Scientist: The target is a DUF222 domain-containing protein from Bacteroidota: MSGVNTTLSKAEADGLVLALDRTEVLAATVAQLRKDLDLGEADLPLPAVSNAAFESLRAHVLHALERWQRIGSTGLSRAINRVDLTERMVDAAMSRGGFSELAGMMVLRCLQKVLLRKHFAQKG

The starting nanobody, numbered sequentially along its chain, is: QVQLVESGGGLVQAGGSLRLSCAASGRLSGLSALGWFRQAPGKEREFVAVVLWSDDLADYAHSVKGRFTISRDNAKNTVYLQMNSLKPEDTAVYYCAVPSILSTDDDDFYWGQGTQVTVSS

Co-folded model of the target and the binder:
């Protein structure tokens, strides 16, 4: 298990998910996901701010991953690269729960990217 | 409580390289981001580079992208800024800062004391 680098604890991941309660963070995260995964509004609608927002995004991303696998699209490998997931992170997610877990990780990753840019690049 | 100590500054000729270090004393969480900012005399402090403590996700100011690289060594609780192809315009005091990426207020940053970088022509 020494090769599995868990980057966030469960409590830290839960804290990230709560950031979606902020309207501007949710909107930016959806925009980032659409950009990185090449998804439109129909594929990834903007959910209302609620405690179900994360799961809504995860479910839509999961649907896209399953579709790409089914049709043999290169969309999966391109999405992994564009959301900035390492091979190790992908392996860990797939081991824990397959595409369902990977989809959640993609949502969290785009959220991390939004928060990093929002906090540093605009302010400093 | 986190305290930050920058080092590695100095005088260097244009085109040269320097490596800055920022050692943190205290606990950093997986939601911490460590960043470098700089301030030239008479100018506002500006963002240079940032990396998540949890992994290698990094971002850079447009003016330094391709020339500067931020990296981290979790075992040493330290972040590095490798500065290559230095220009006189890079002359500034470089500050290390560590906020949580969840912070909504810039005033929550912990700041180091700064290290001077001077690039001569």
């Amino acid at each position: 298990m020494s090769g599995v680098n868990t980057t966030l604890s469960k409590a830290e991941a839960d804290g990230l998910v709560l950031a979606l309660d902020r309207t501007e963070v949710l909107a930016a995260t959806v925009a980032q996901l659409r950009k990185d995964l090449d998804l439109g509004e129909a594929d990834l609608p903007l959910p209302a701010v609620s405690n179900a927002a994360f799961e809504s995004l995860r479910a839509h991303v999961l649907h896209a991953l399953e579709r790409w696998q089914r049709i043999g699209s290169t969309g999966l490998s391109r999405a992994i690269n564009r959301v900035d997931l390492t091979e190790r992170m992908v392996d860990a997610a797939m081991s824990r729960g397959g595409f369902s877990e990977l989809a959640g990780m993609m949502v969290l990753r785009c959220l991390q990217k939004v928060l990093l840019r929002k906090h540093f690049a605009q302010k400093g | 409580q986190v305290q930050l100590v920058e080092s590695g500054g100095g005088l260097v000729q244009a085109g040269g390289s320097l490596r800055l270090s920022c050692a943190a004393s205290g606990r950093l969480s997986g939601l911490s981001a460590l960043g470098w900012f700089r301030q030239a005399p008479g100018k506002e402090r500006e963002f240079v580079a940032v990396v998540l403590w949890s992994d290698d996700l990094a971002d850079y100011a447009h003016s330094v992208k391709g020339r500067f690289t931020i990296s981290r060594d979790n075992a040493k609780n330290t972040v590095y800024l490798q500065m290559n192809s230095l220009k006189p315009e890079d002359t500034a005091v470089y500050y290390c800062a560590v906020p949580s990426i969840l912070s909504t207020d810039d005033d929550d940053f912990y700041w180091g004391q700064g290290t001077q970088v001077t690039v001569s022509s």

Colleague: All structures and binding changes here are computed predictions, not experimental observations.

Scientist: What does p.Asp59Ser do in the binder's CDR2?

Colleague: It is predicted to be very harmful. Asp59 only grazes target Leu116, Arg117 and Ala121, yet with serine the binder has no reliable placement. Losing an attraction to the positive Arg117 may contribute.

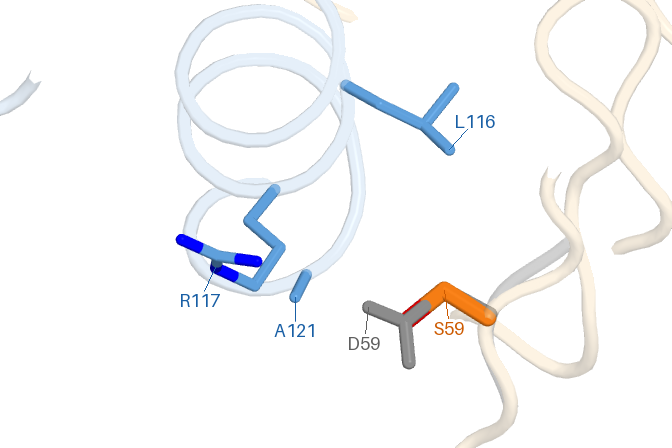
The p.Asp59Ser change on the parent's pose, with the old side chain gray, the new one orange, and target Leu116, Arg117 and Ala121 blue. Each close-up shows one of several predicted models, with close polar atoms joined by dashes; the text follows the consensus of the predictions, so the two can differ.

Scientist: And p.Asp59Glu?

Colleague: That is predicted to be neutral, so the parent stays. The longer acid rests against target Leu116 and Arg117 and forms a salt bridge with the latter, but these contacts bring no clear gain.

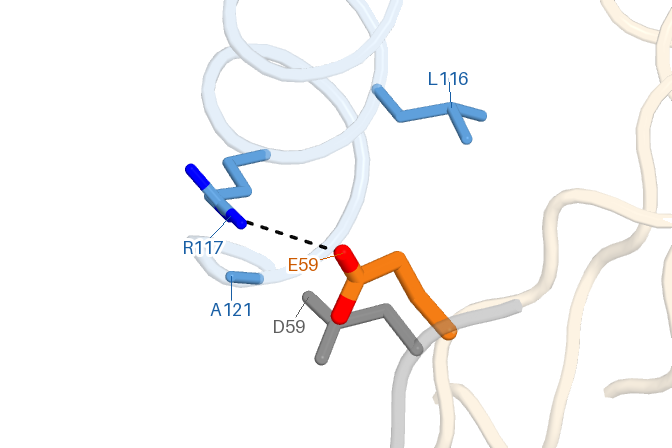
The p.Asp59Glu change beside target Leu116, Arg117 and Ala121.

Scientist: What about p.Ser103Ala in CDR3?

Colleague: Predicted affinity is much lower. The backbone of Ser103 hydrogen-bonds to target His119, whereas the variant's pose is uncertain. Alanine keeps that backbone, so perhaps the serine hydroxyl helps shape the loop.

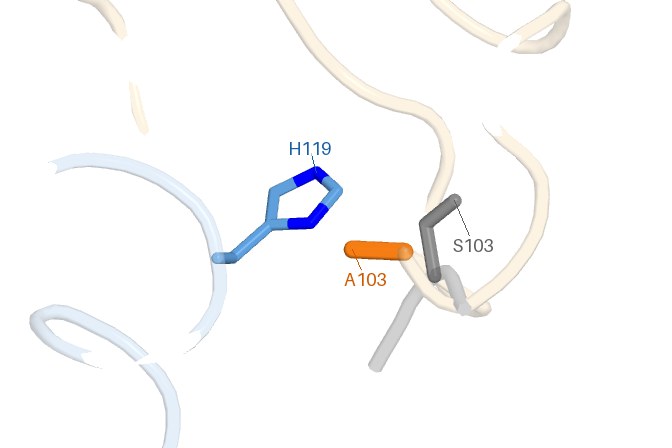
The p.Ser103Ala change on the parent's pose, with target His119.

Scientist: How do p.Leu31Asn in CDR1 and p.Asp56Gly in CDR2 fare together?

Colleague: They are predicted to be helpful, and this design becomes the parent. Leu31 lies against target Glu12, while the polar asparagine hydrogen-bonds to that residue's backbone. Position 56 has no lasting contact either way. In the binder's framework, Phe37 gains target Lys123 and Phe47 loses target Ala121. The hydrogen bond may help, but neither change can be credited alone.

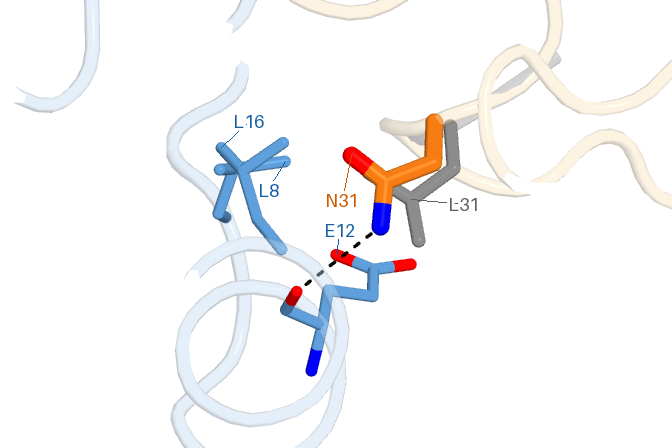
The p.Leu31Asn change with target Leu8, Glu12 and Leu16.

Scientist: What follows from p.Leu102Pro with p.Ser103Asn in CDR3?

Colleague: The predicted effect is strongly negative. Proline gives up the leucine's packing on target Gly15 and Leu16, and Asn103 merely brushes target His119, where serine makes a backbone hydrogen bond. Binder Leu52 also loses target Gln112. A new backbone bond from binder Asp107 to target Lys123 apparently cannot compensate.

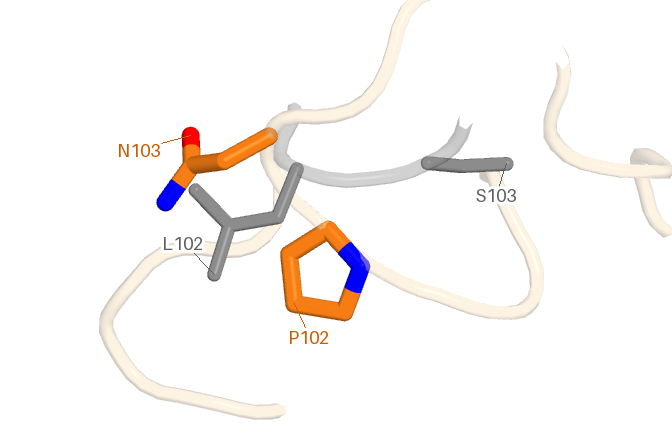
The p.Leu102Pro and p.Ser103Asn changes, with the parent laid onto the new pose.

Scientist: And p.Leu52Phe with p.Asp59Gln in CDR2?

Colleague: This design is much less likely to bind, by the model. In the current parent, Leu52 touches target Gln112 and Asp59 forms a salt bridge with target Arg117. The variant finds no convincing pose, possibly because of the added bulk, the lost charge or both.

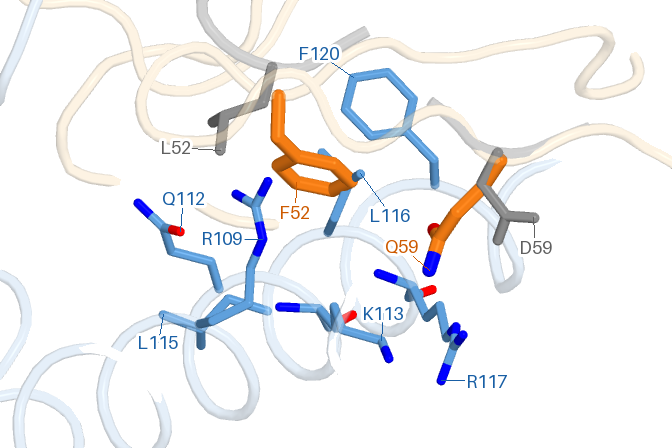
The p.Leu52Phe and p.Asp59Gln changes on the parent's pose, among target residues including Gln112, Leu116 and Arg117.

Scientist: The next step pairs p.Ala33Trp in CDR1 with p.Ser103Tyr in CDR3. What happens?

Colleague: Predicted affinity is lower. Ala33 contacts target Phe120, and tryptophan reaches Leu116 and His119 too. Tyrosine trades the backbone bond to His119 for packing on target Leu16 and Leu115, while binder Pro99 loses Phe120. The large rings may displace better interactions than they add.

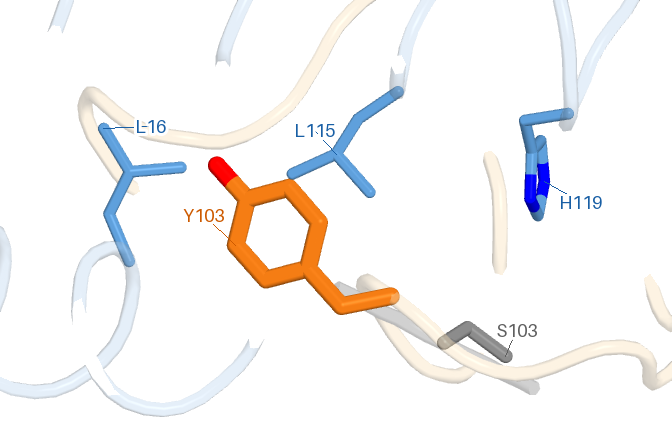
The p.Ser103Tyr change with target Leu16, Leu115 and His119.

Scientist: What about p.Leu57Ala in CDR2 with p.Ile101Pro in CDR3?

Colleague: The pair is predicted to be highly deleterious. Leu57 lies against target Asp84, Arg109, Lys113 and Leu116, and Ile101 against target Gln112, Leu115 and Leu116. With both replaced, no dependable complex emerges. Lost hydrophobic surface or proline's backbone constraint could be responsible.

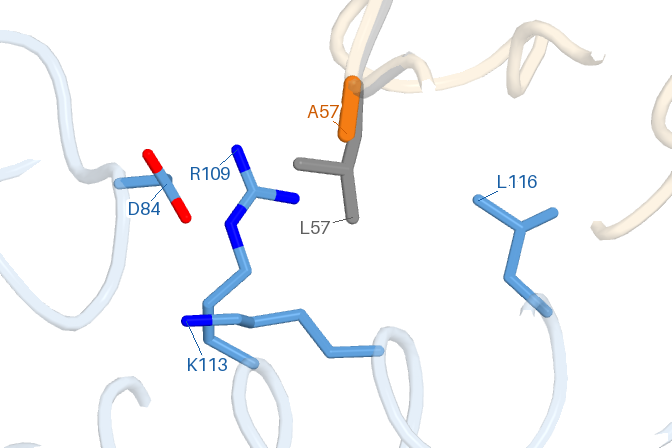
The p.Leu57Ala change on the parent's pose, with target Asp84, Arg109, Lys113 and Leu116.

Scientist: And p.Asp59Lys in CDR2 with p.Asp106Asn in CDR3?

Colleague: By the model, binding is far less likely. The parent's aspartates form salt bridges with target Arg117 and Lys123, respectively, and the variant cannot be placed reliably. Reversing one charge and removing the other plausibly suits these positive partners poorly.

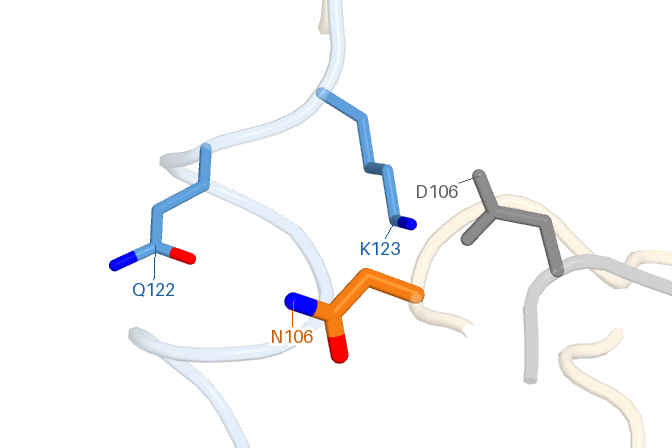
The p.Asp106Asn change on the parent's pose, with target Gln122 and Lys123.

Scientist: What does p.Leu57Arg do in CDR2?

Colleague: Its predicted effect is sharply negative. Leucine's packing gives way to an uncertain pose. Although target Asp84 is nearby, target Arg109 and Lys113 may repel arginine, and Leu116 probably prefers a nonpolar neighbour.

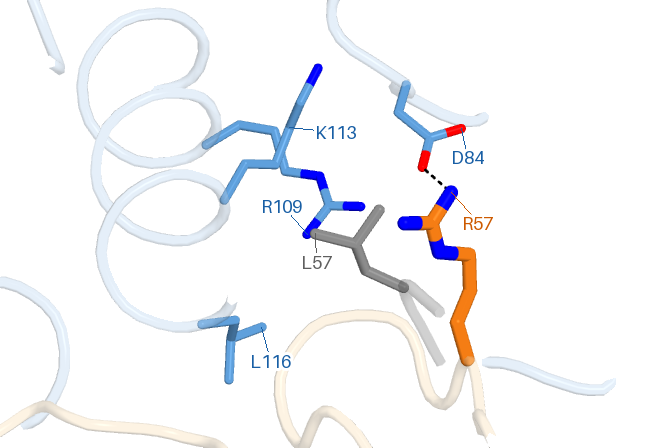
The p.Leu57Arg change with target Asp84, Arg109, Lys113 and Leu116.

Scientist: How about p.Gly30Val with p.Gly35Leu in CDR1?

Colleague: Together they are predicted to be very harmful. The Gly30 backbone hydrogen-bonds to target Glu12, and Gly35 just reaches target Phe120. The variant has no well-defined pose, suggesting that one or both sites need glycine's small size or flexibility.

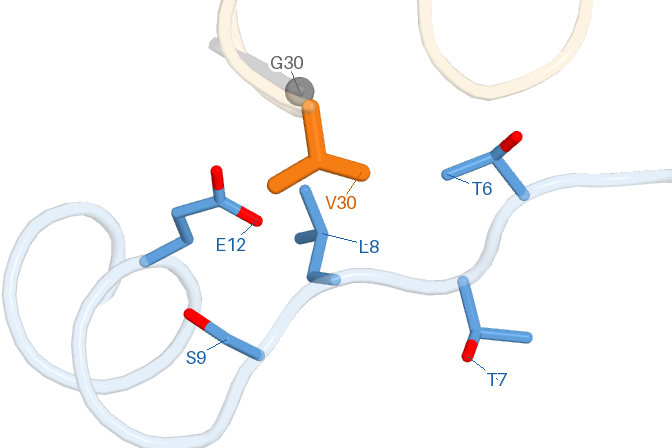
The p.Gly30Val change on the parent's pose, with target Thr6 through Ser9 and Glu12.

Scientist: What comes of p.Ser100Glu in CDR3?

Colleague: Predicted affinity is higher, making this the new parent. Serine's backbone bond to target His119 goes, and glutamate has no persistent contact. Elsewhere, binder Phe47, Leu102 and Ser103 gain packing on target Ala121, Leu116 and Leu16, respectively. The loop may settle differently, but glutamate's own contacts don't explain the gain.

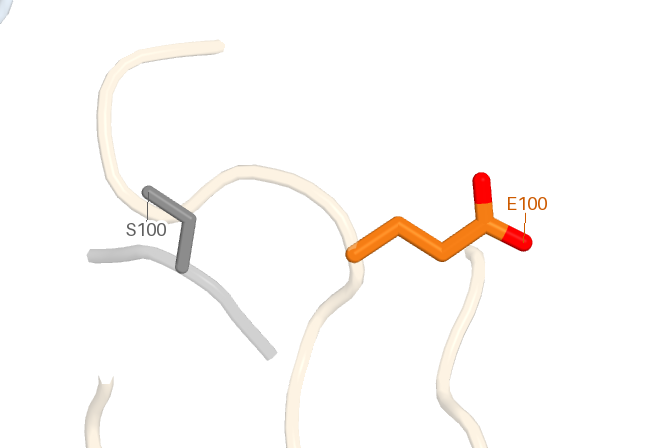
The p.Ser100Glu change, with the parent laid onto the new pose.

Scientist: And p.Asp55Leu in CDR2?

Colleague: It is predicted to be strongly deleterious. Asp55 forms a salt bridge with target Arg109, which leucine cannot do, and the pose becomes unreliable. That charge pair probably helps anchor the loop.

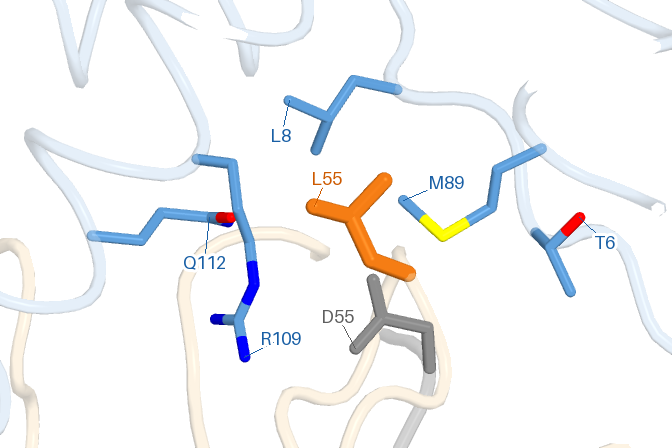
The p.Asp55Leu change among target residues including Met89, Arg109 and Gln112.

Scientist: What does p.Gly30Lys do in CDR1?

Colleague: It makes binding much less likely, by the model. Glycine bonds to target Glu12 through its backbone. Lysine could in principle pair with that acid, yet no credible pose results, so fit seems to matter more than charge here.

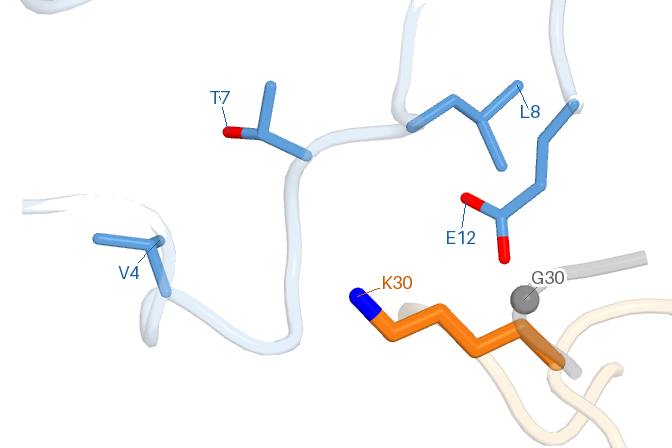
The p.Gly30Lys change with target Val4, Thr7, Leu8 and Glu12.

Scientist: How does p.Asp59Trp in CDR2 fare?

Colleague: The predicted effect is negative. Asp59 has no stable contact in this parent, while tryptophan leans on target Arg117 and the binder shifts. Binder Glu100 and Ile101 gain backbone bonds to target His119, and Ile101 takes over target Leu115 from Leu102. Binder Asn31 and Phe47 lose their packing on target Glu12 and Ala121. The rearrangement seems to cost more than it returns.

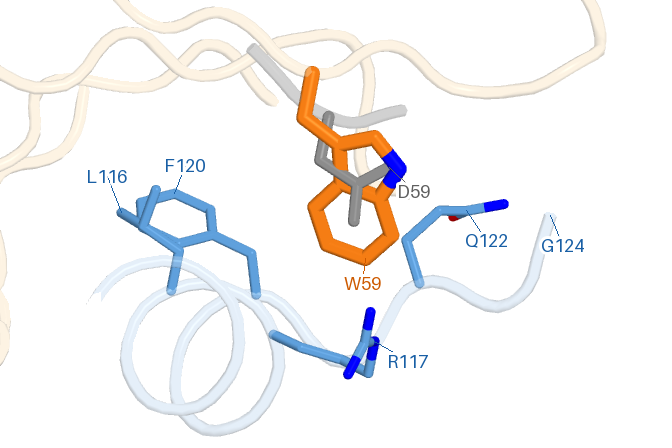
The p.Asp59Trp change among target residues including Leu116, Arg117 and Phe120.

Scientist: And p.Pro99Ile in CDR3?

Colleague: That is predicted to be highly beneficial, and it is carried forward. Both residues sit against target His119 and Phe120, but binder Val50 now gains target Leu116, and Ile101 gains target Leu115 and Leu116. Binder Asn31, Phe47 and Leu52 lose packing on target Glu12, Ala121 and Leu116, respectively. A branched hydrophobic residue, free of proline's ring constraint, may seat the loop better against the target helix.

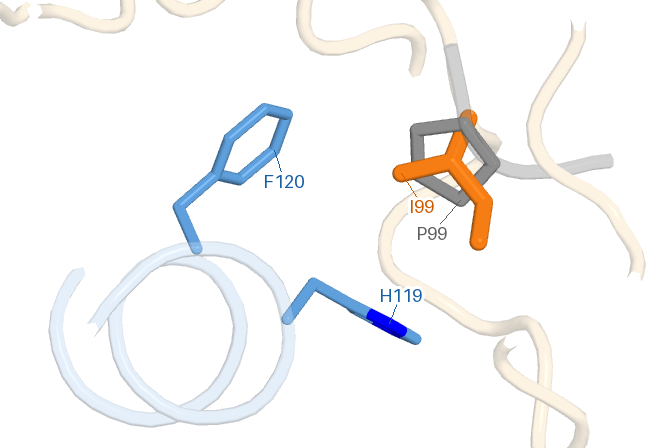
The p.Pro99Ile change with target His119 and Phe120.

Scientist: What about p.Asn31Arg in CDR1?

Colleague: Predicted affinity is far lower. Arginine lies along target Glu12 and Leu16 but lacks asparagine's bond to the Glu12 backbone. Binder Ile101 gains target Leu16, while Leu102 loses target Gly15. As with the original leucine, packing here seems a poor substitute for the hydrogen bond.

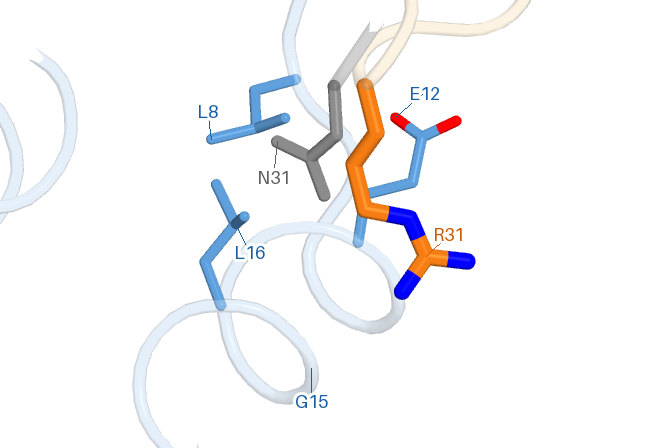
The p.Asn31Arg change with target Leu8, Glu12, Gly15 and Leu16.

Scientist: Which design is best overall?

Colleague: The one carrying p.Leu31Asn, p.Asp56Gly, p.Pro99Ile and p.Ser100Glu. Its predicted affinity is much higher than the starting design's, and its interface is modelled with confidence. Its sequence is: QVQLVESGGGLVQAGGSLRLSCAASGRLSGNSALGWFRQAPGKEREFVAVVLWSDGLADYAHSVKGRFTISRDNAKNTVYLQMNSLKPEDTAVYYCAVIEILSTDDDDFYWGQGTQVTVSS

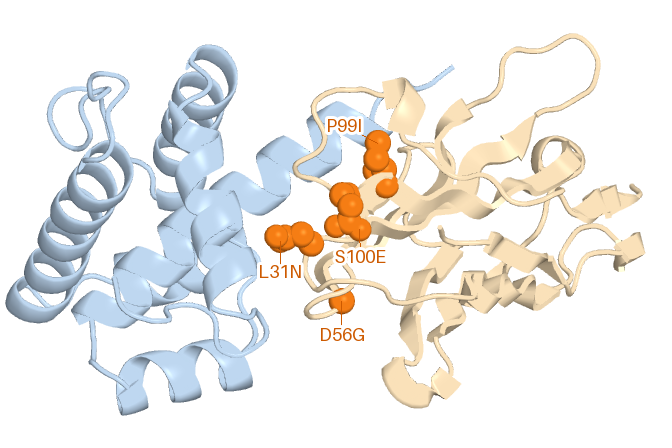
The final complex, with the target pale blue, the binder pale orange and side chains that differ from the start as orange spheres.

Scientist: So what does this target want from a binder?

Colleague: The predictions favor hydrophobic cover for the target helix bearing Leu115, Leu116, His119 and Phe120. The binder supplies it through aliphatic Val50, Leu57, Ile99 and Ile101, with small Ala33 and aromatic Phe37, Phe47 and Phe109 around target Phe120. Binder Leu102 extends the cover to target Gly15 and Leu16.

Around that core, they favor glycine at binder position 30 and asparagine at 31 for hydrogen bonds to target Glu12, and serine at 103 for its backbone bond to target His119. Acids suit the target's arginines: aspartate at binder position 55 for Arg109, and aspartate or glutamate at 59 near Arg117.

They argue against removing those acids, replacing Ser103, or putting long positive side chains at binder positions 30, 31 or 57. Prolines at 101 and 102 also look unfavorable, though each appears only alongside another change. Extra contacts alone, especially from large rings, do not ensure higher predicted affinity.